Mutating a nanobody against a braconid ZAD protein

The starting design was a 121-residue nanobody, modelled against a largely helical surface of a ZAD domain-containing protein from Braconidae. The target sequence may represent just one domain.

Target: MAMNNDDFSFSELCRLCSLKSNNQMQIFDKEGEQRQLLFKIRSCIPSVITKEDALPKNICQKCVYKLDMFYEFRVSCMTTETVLKNYSESLKHLAQSVNSQGVADR

Starting nanobody: QVQLQESGGGLVQPGGSLRLSCAASGRLSGSVSMSWFRQAPGKEREFVATATDVLDDTFYADSVQGRFTVSRDNAKNTVYLQMNSLKPEDTAVYYCAIKLYLGGGGTEEYWGQGTQVTVSS

This is the structural model for those sequences.
């Protein structure tokens, strides 16, 4: 039985996947701000992360990549919804114009 | 192609205010995220603030929270950075950046040339 503290440190675990890694990015330092990690988390993940909570404040590189991809996908989906709404509105106006004119299909 | 033009930089005393502008020319299609970054001599570029159109949200670096306000004028394709209670440590070249999120998953990124802000007594 080891007499020393084990190598495990709770604060070194990834906040998003609970795994250890050697190259983790800190959410609240300059690099985390540069990557806008908290902003992306707030946008994509139903978790509240604060400096004051008792959970780890770092994210492994794999999870940073996943977070970037999820954010980009989320924004792309919202863009698509706007496009489809505009198209749907155009189809409504075309249908209304045809009905109002009594135009027979040829 | 999108081109970005920053303006509004200058010399100001501590406690003063400046308003930076970044006007985008060219076609902006898709969803837009407009951000400000800054770089002081001998330091790495750092994030300052972001505003988005689709999510209608803003985000600030801790060092500027409560002092700086980012806003957008979509009709003019312009983003603004209102800087109040300026400090010497805010001295930097301020860069505007735009990220476009295209339908179908593509993105495009554009950067301005920067505008100098100097805060000194």
């Amino acid at each position: 039985m080891a007499m020393n503290n084990d190598d495990f440190s709770f604060s070194e675990l990834c906040r998003l996947c609970s795994l250890k890694s050697n190259n983790q990015m800190q959410i609240f330092d300059k690099e985390g701000e540069q990557r806008q990690l908290l902003f992306k988390i707030r946008s994509c993940i139903p978790s509240v992360i604060t400096k004051e909570d008792a959970l780890p404040k770092n994210i492994c590189q794999k999870c940073v990549y996943k977070l970037d991809m999820f954010y980009e996908f989320r924004v792309s989906c919202m863009t698509t919804e706007t496009v489809l709404k505009n198209y749907s509105e155009s189809l409504k106006h075309l249908a209304q114009s045809v009905n109002s004119q009594g135009v027979a299909d040829r | 192609q999108v081109q970005l033009q920053e303006s509004g930089g200058g010399l100001v005393q501590p406690g003063g205010s400046l308003r930076l502008s970044c006007a985008a020319s060219g076609r902006l299609s898709g969803s837009v995220s407009m951000s400000w970054f800054r770089q002081a001599p001998g330091k790495e570029r750092e994030f300052v603030a972001t505003a988005t159109d689709v999510l209608d949200d803003t985000f600030y670096a801790d060092s500027v929270q409560g002092r700086f306000t980012v806003s957008r004028d979509n009709a003019k394709n312009t983003v603004y950075l209102q800087m109040n209670s300026l400090k010497p440590e805010d001295t930097a070249v301020y860069y505007c950046a735009i990220k476009l999120y295209l339908g179908g998953g593509g993105t495009e990124e554009y950067w301005g040339q920067g505008t100098q802000v100097t805060v000194s007594s």

Numbering runs sequentially along each chain, with no antibody scheme. Every structure and binding change here is a computed prediction, not an experimental observation.

The nanobody's CDR2 lay over target Leu38, Phe39 and Arg42, CDR3 rested against the helix carrying Tyr71, Glu72 and Val75, and CDR1 reached Thr79. The framework made salt bridges to target Lys30 and Lys51. Each step mutated the best design so far, called the template.

The first step, S31V+Y101F+G105F, was predicted to impair binding. In the template, binder Ser31 hydrogen-bonded to target Thr79, Tyr101 packed against Tyr71, Glu72 and Val75, and Gly105 made a backbone hydrogen bond to Ser76. The variant shed hydroxyls and gained bulk, but it could not be placed reliably, so the cause stayed unclear.

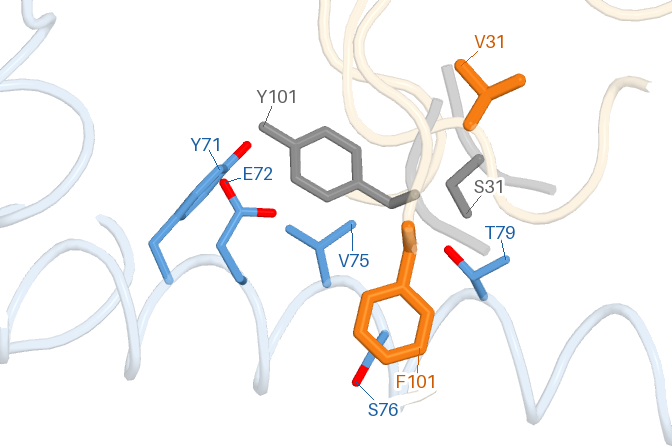
Y101F and S31V near target Tyr71, Glu72, Val75 and Thr79, with old side chains in gray, new ones in orange and the target in blue. Only one of the repeated predictions is pictured each time, with dashes for its possible hydrogen bonds; the text goes by what most predictions agree on, which may be fewer bonds.

F59A was expected to give a weaker binder. The CDR2 ring had rested on target Leu38 and Phe39, and a methyl group probably could not cover that hydrophobic patch. No dependable pose emerged.

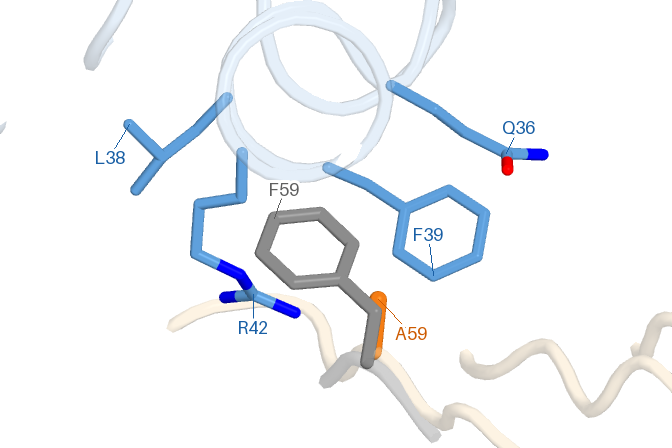
F59A beside target Gln36, Leu38, Phe39 and Arg42.

With S31V+Y101L+G103R, the modelled interface deteriorated and its arrangement became uncertain. Binder Ser31 again lost its hydroxyl, Tyr101 lost its ring, and a long, charged side chain replaced Gly103, which had only grazed target Thr79 and Thr80. Any of these could have mattered.

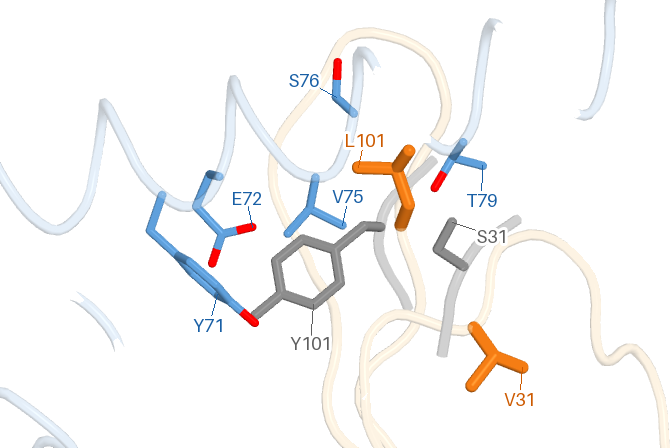
Y101L and S31V with target Tyr71, Glu72, Val75, Ser76 and Thr79.

S35G+L102D was computed to be unfavorable, with no convincing placement. Binder Ser35 had merely brushed target Gln36, as Leu102 had Ser76. Such faint contacts did not explain the result, though added flexibility or a new charge might have unsettled the loops.

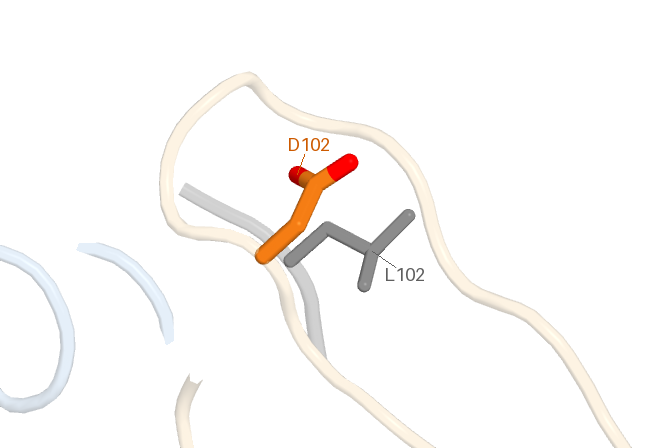
L102D, with no target residue close enough to be drawn.

A weaker binder was also expected from G30N+L55Q. Binder Gly30 had sat at the fringe near target Thr79, while Leu55 packed on Tyr71. Losing glycine's flexibility or making the leucine polar could each have hurt, but the pose was too doubtful to tell.

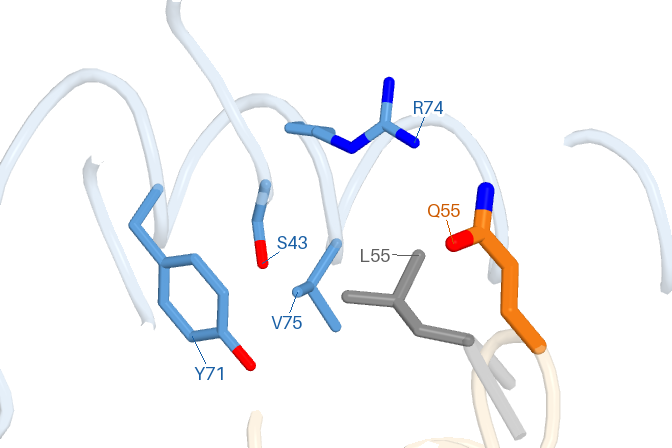
L55Q, with the variant laid onto the template's pose, near target Ser43, Tyr71, Arg74 and Val75.

S35R was predicted to impair binding. It put a large cation where a small binder serine had hardly reached target Gln36. There may have been no room for it, although no trustworthy complex was available to show a clash.

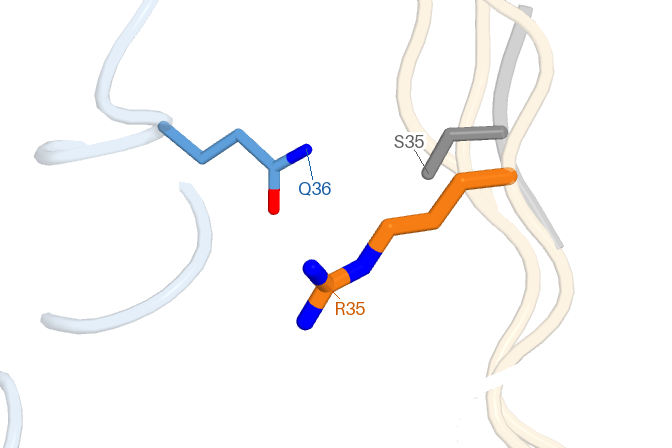
S35R next to target Gln36.

The modelled interface deteriorated with F59W and no longer had a well-defined pose. Tryptophan kept the binder aromatic over target Leu38 and Phe39, but with a larger ring system. Since alanine had also fared poorly, the patch seemed to suit phenylalanine's particular size and shape.

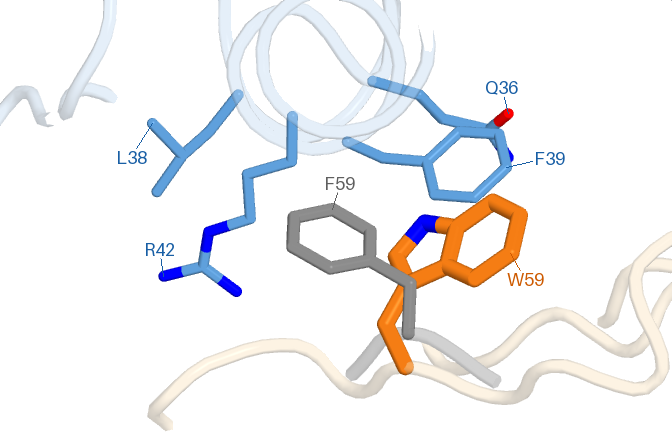
F59W beside target Gln36, Leu38, Phe39 and Arg42.

G30Q was computed to be unfavorable and left the placement unresolved. The binder glycine's marginal contact with target Thr79 offered little explanation. Glycine allows backbone angles that other residues resist, so CDR1 may have depended on it for shape.

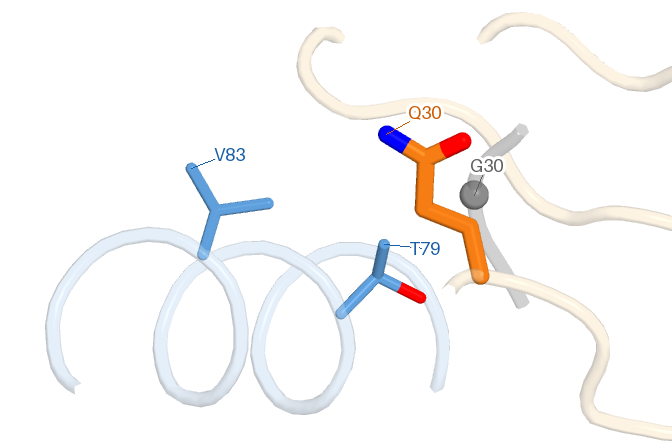
G30Q near target Thr79 and Val83.

G30S+Y101F was expected to be a weaker binder, again without a reliable pose. It kept the binder ring that had faced target Tyr71, Glu72 and Val75, minus its hydroxyl. Every variant replacing Gly30 had now fared poorly, so the hydroxyl could not be singled out. The starting design remained the template.

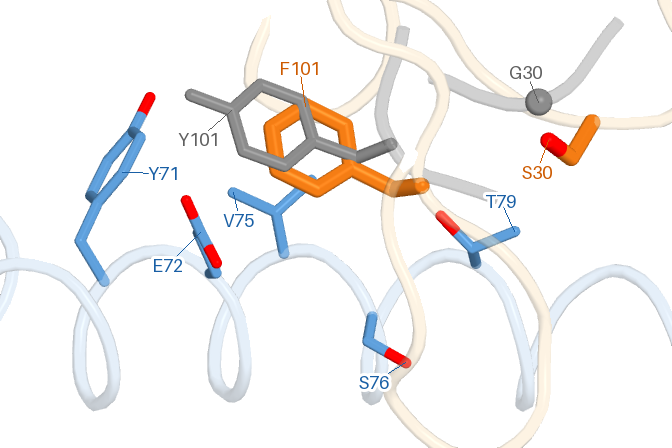
Y101F and G30S with target Tyr71, Glu72, Val75, Ser76 and Thr79.

G103A was predicted to improve binding and became the template. Like the glycine, the binder's alanine only skimmed target Thr79 and Thr80, now with Ser76 as well. Binder Ser31 gained a backbone hydrogen bond to Thr79, while Leu55 left Tyr71 and Gly105 lost its bond to Ser76. The methyl probably acted by steadying or shifting CDR3 more than by packing.

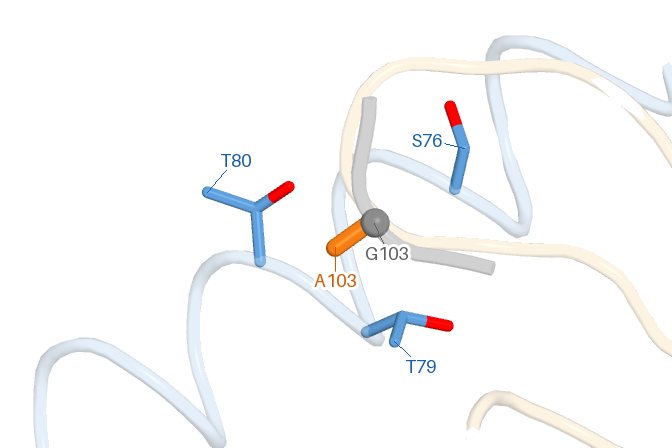
G103A near target Ser76, Thr79 and Thr80.

With T50I+D53T+F59V, the modelled interface deteriorated. Binder Ile50 still packed on target Phe39 but could not make threonine's hydrogen bond to Gln36, and position 53 made no lasting contact before or after. Val59 retained Phe39 but gave up Gln36 and Leu38. Binder Asp57 also came off Phe39, although Ala103 settled against Thr80. Thinner coverage of the hydrophobic patch was a plausible cause, in line with F59A.

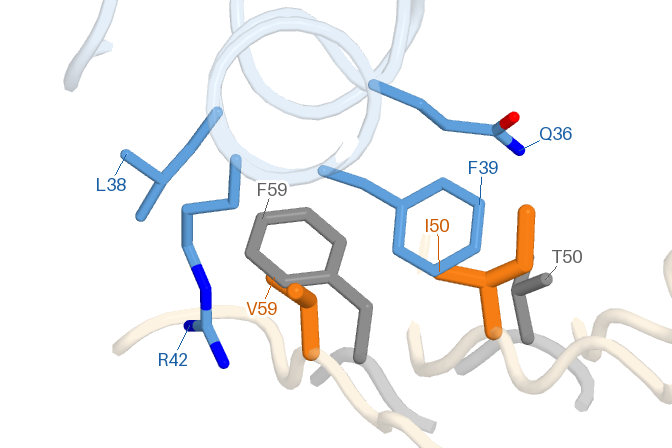
F59V and T50I beside target Gln36, Leu38, Phe39 and Arg42.

S33D+T50I+D53T was computed to be favorable and was carried forward. Binder Ser33 had made no steady contact, whereas Asp33 packed against target Tyr71 and hydrogen-bonded to it, a natural pairing of carboxylate and phenol. Thr53 now rested on Met78, whose greasy side chain suits a methyl group better than a charge. Ile50 only brushed Gln36, and Asp57 left Phe39. Binder Val54 and Leu55 both left Met78, with Val54 moving onto Tyr71 and Arg74. The contrast with the previous step pointed to gaining Asp33, keeping Phe59, or both.

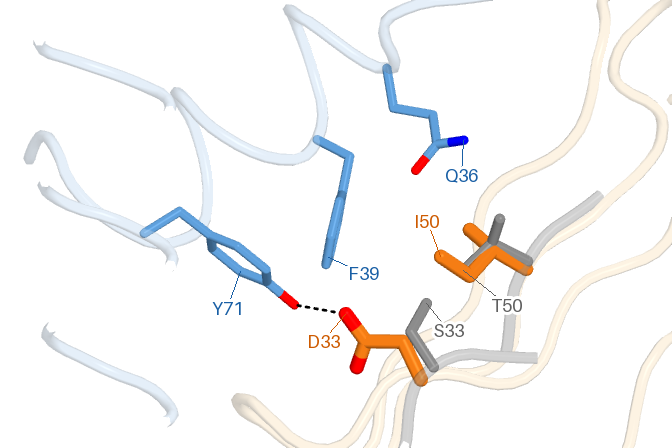
T50I and S33D with target Gln36, Phe39 and Tyr71.

T53N+A103K was expected to yield a weaker binder. Binder Asn53 lost threonine's packing on target Met78, and Lys103 found no steady partner where alanine had skimmed Thr79, Thr80 and Val83. The backbone bond from binder Ser31 to Thr79 vanished, as did the packing of Asp33 and Val54 on Tyr71. New contacts from Leu55 to Arg74 and Asp57 to Phe39 apparently did not compensate. Both replacements were more polar, perhaps a poor match for these uncharged spots.

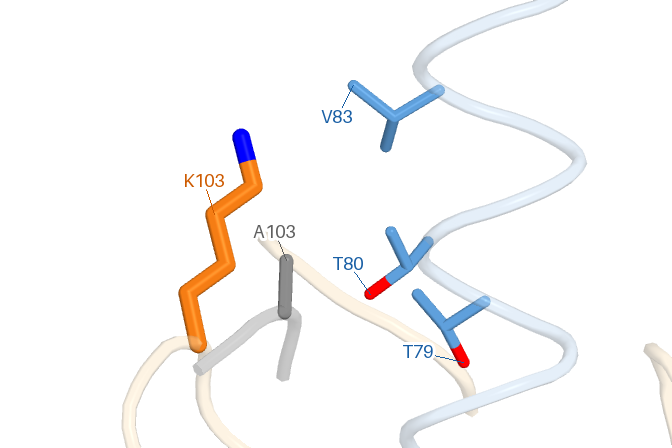
A103K near target Thr79, Thr80 and Val83.

V54F left predicted binding essentially unchanged, so the template kept valine. The binder's new ring still lay on target Ser43 and Arg74 but exchanged Tyr71 and Val75 for Met78, while Thr58 lost its backbone hydrogen bond to Arg42. The extra bulk seemed to redistribute the packing without a net gain.

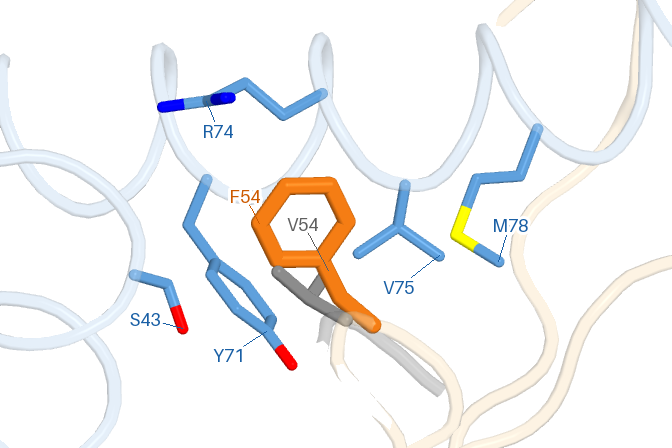
V54F among target Ser43, Tyr71, Arg74, Val75 and Met78.

S29P+S31P+Y101D was predicted to impair binding severely, and no credible pose remained. Binder Ser29 had lain at the edge of target Thr79, Ser31 had hydrogen-bonded to that residue, and Tyr101 had made a backbone bond to it while packing on Tyr71, Glu72 and Val75. Prolines constrain a loop and lack a backbone NH, and aspartate replaced a ring with negative charge near Glu72. Either change could have been costly.

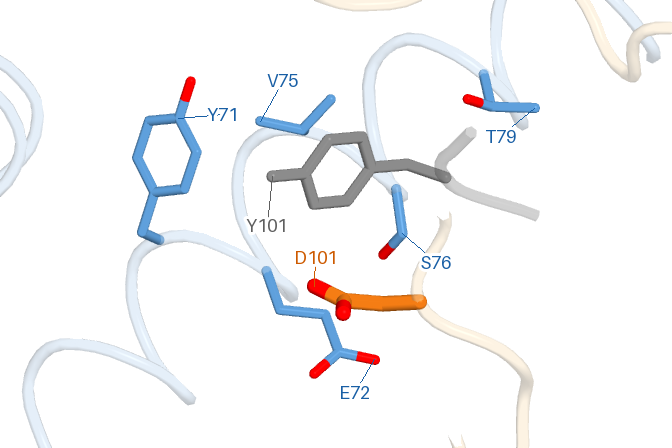
Y101D, with the variant laid onto the template's pose, near target Tyr71, Glu72, Val75 and Thr79.

The modelled interface improved with S31A+T58G, which became the template. Binder Ala31 kept the backbone hydrogen bond to target Thr79, suggesting that serine's side-chain bond was dispensable. Gly58 lost threonine's backbone bond to Arg42, and Asp57 lost its salt bridge to the same arginine. In exchange, binder Leu55 packed on Arg42 and Ser43, and Thr53 reached Val75. Glycine may have let CDR2 settle more snugly, but neither mutation was tried alone.

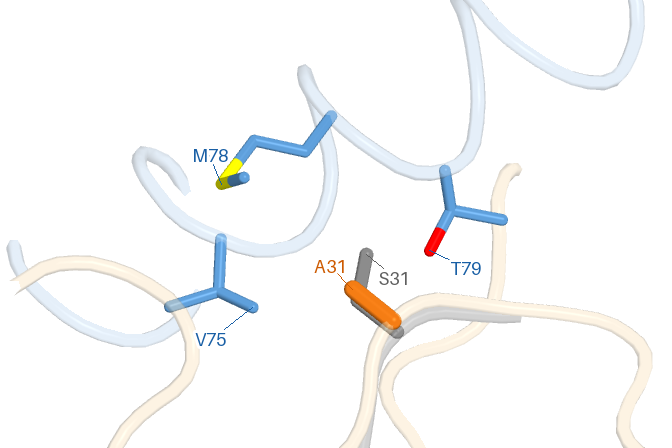
S31A near target Val75, Met78 and Thr79.

D33W was expected to make a much weaker binder, and the complex could not be positioned with confidence. Binder Asp33 had both packed on target Tyr71 and hydrogen-bonded to it. The bulky indole removed that carboxylate and probably crowded a site suited to a short polar residue.

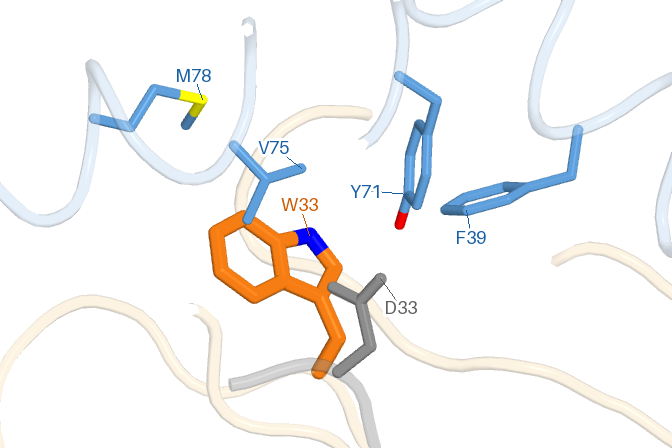
D33W among target Phe39, Tyr71, Val75 and Met78.

The best design overall carried S31A+S33D+T50I+D53T+T58G+G103A. It was expected to be a far stronger binder than the starting nanobody, with moderate confidence in its modelled interface.

Final nanobody: QVQLQESGGGLVQPGGSLRLSCAASGRLSGAVDMSWFRQAPGKEREFVAIATTVLDDGFYADSVQGRFTVSRDNAKNTVYLQMNSLKPEDTAVYYCAIKLYLAGGGTEEYWGQGTQVTVSS

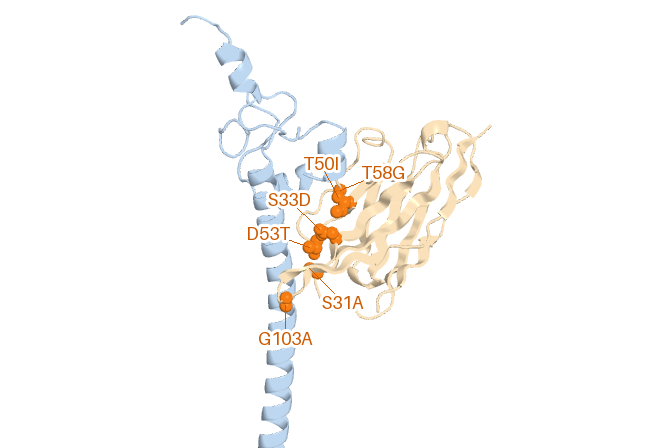
The whole final complex, with the target in pale blue, the binder in pale orange and side chains that differ from the start as orange spheres.

For this target, the predictions favored a binder that covered two neighboring patches. At target Leu38 and Phe39, they favored phenylalanine at binder position 59, with Ile50 and Thr52 also packing on Phe39 in the final model. Along the helix from Tyr71 to Thr79, they favored a short hydrogen-bond acceptor at 33, threonine at 53 against Val75 and Met78, and a hydrophobic residue at 54, where valine and phenylalanine did about equally well. Tyr101 stayed against this helix, though it was never mutated alone. Small residues suited positions 31 and 103, and the framework's Glu46 and Asp62 retained their salt bridges to target Lys30 and Lys51.

The predictions argued against resizing Phe59, replacing Gly30, or putting tryptophan at 33 or arginine at 35. Less certainly, because they came only in combinations, they also disfavored long cations at 103, prolines in CDR1 and an acid at 101.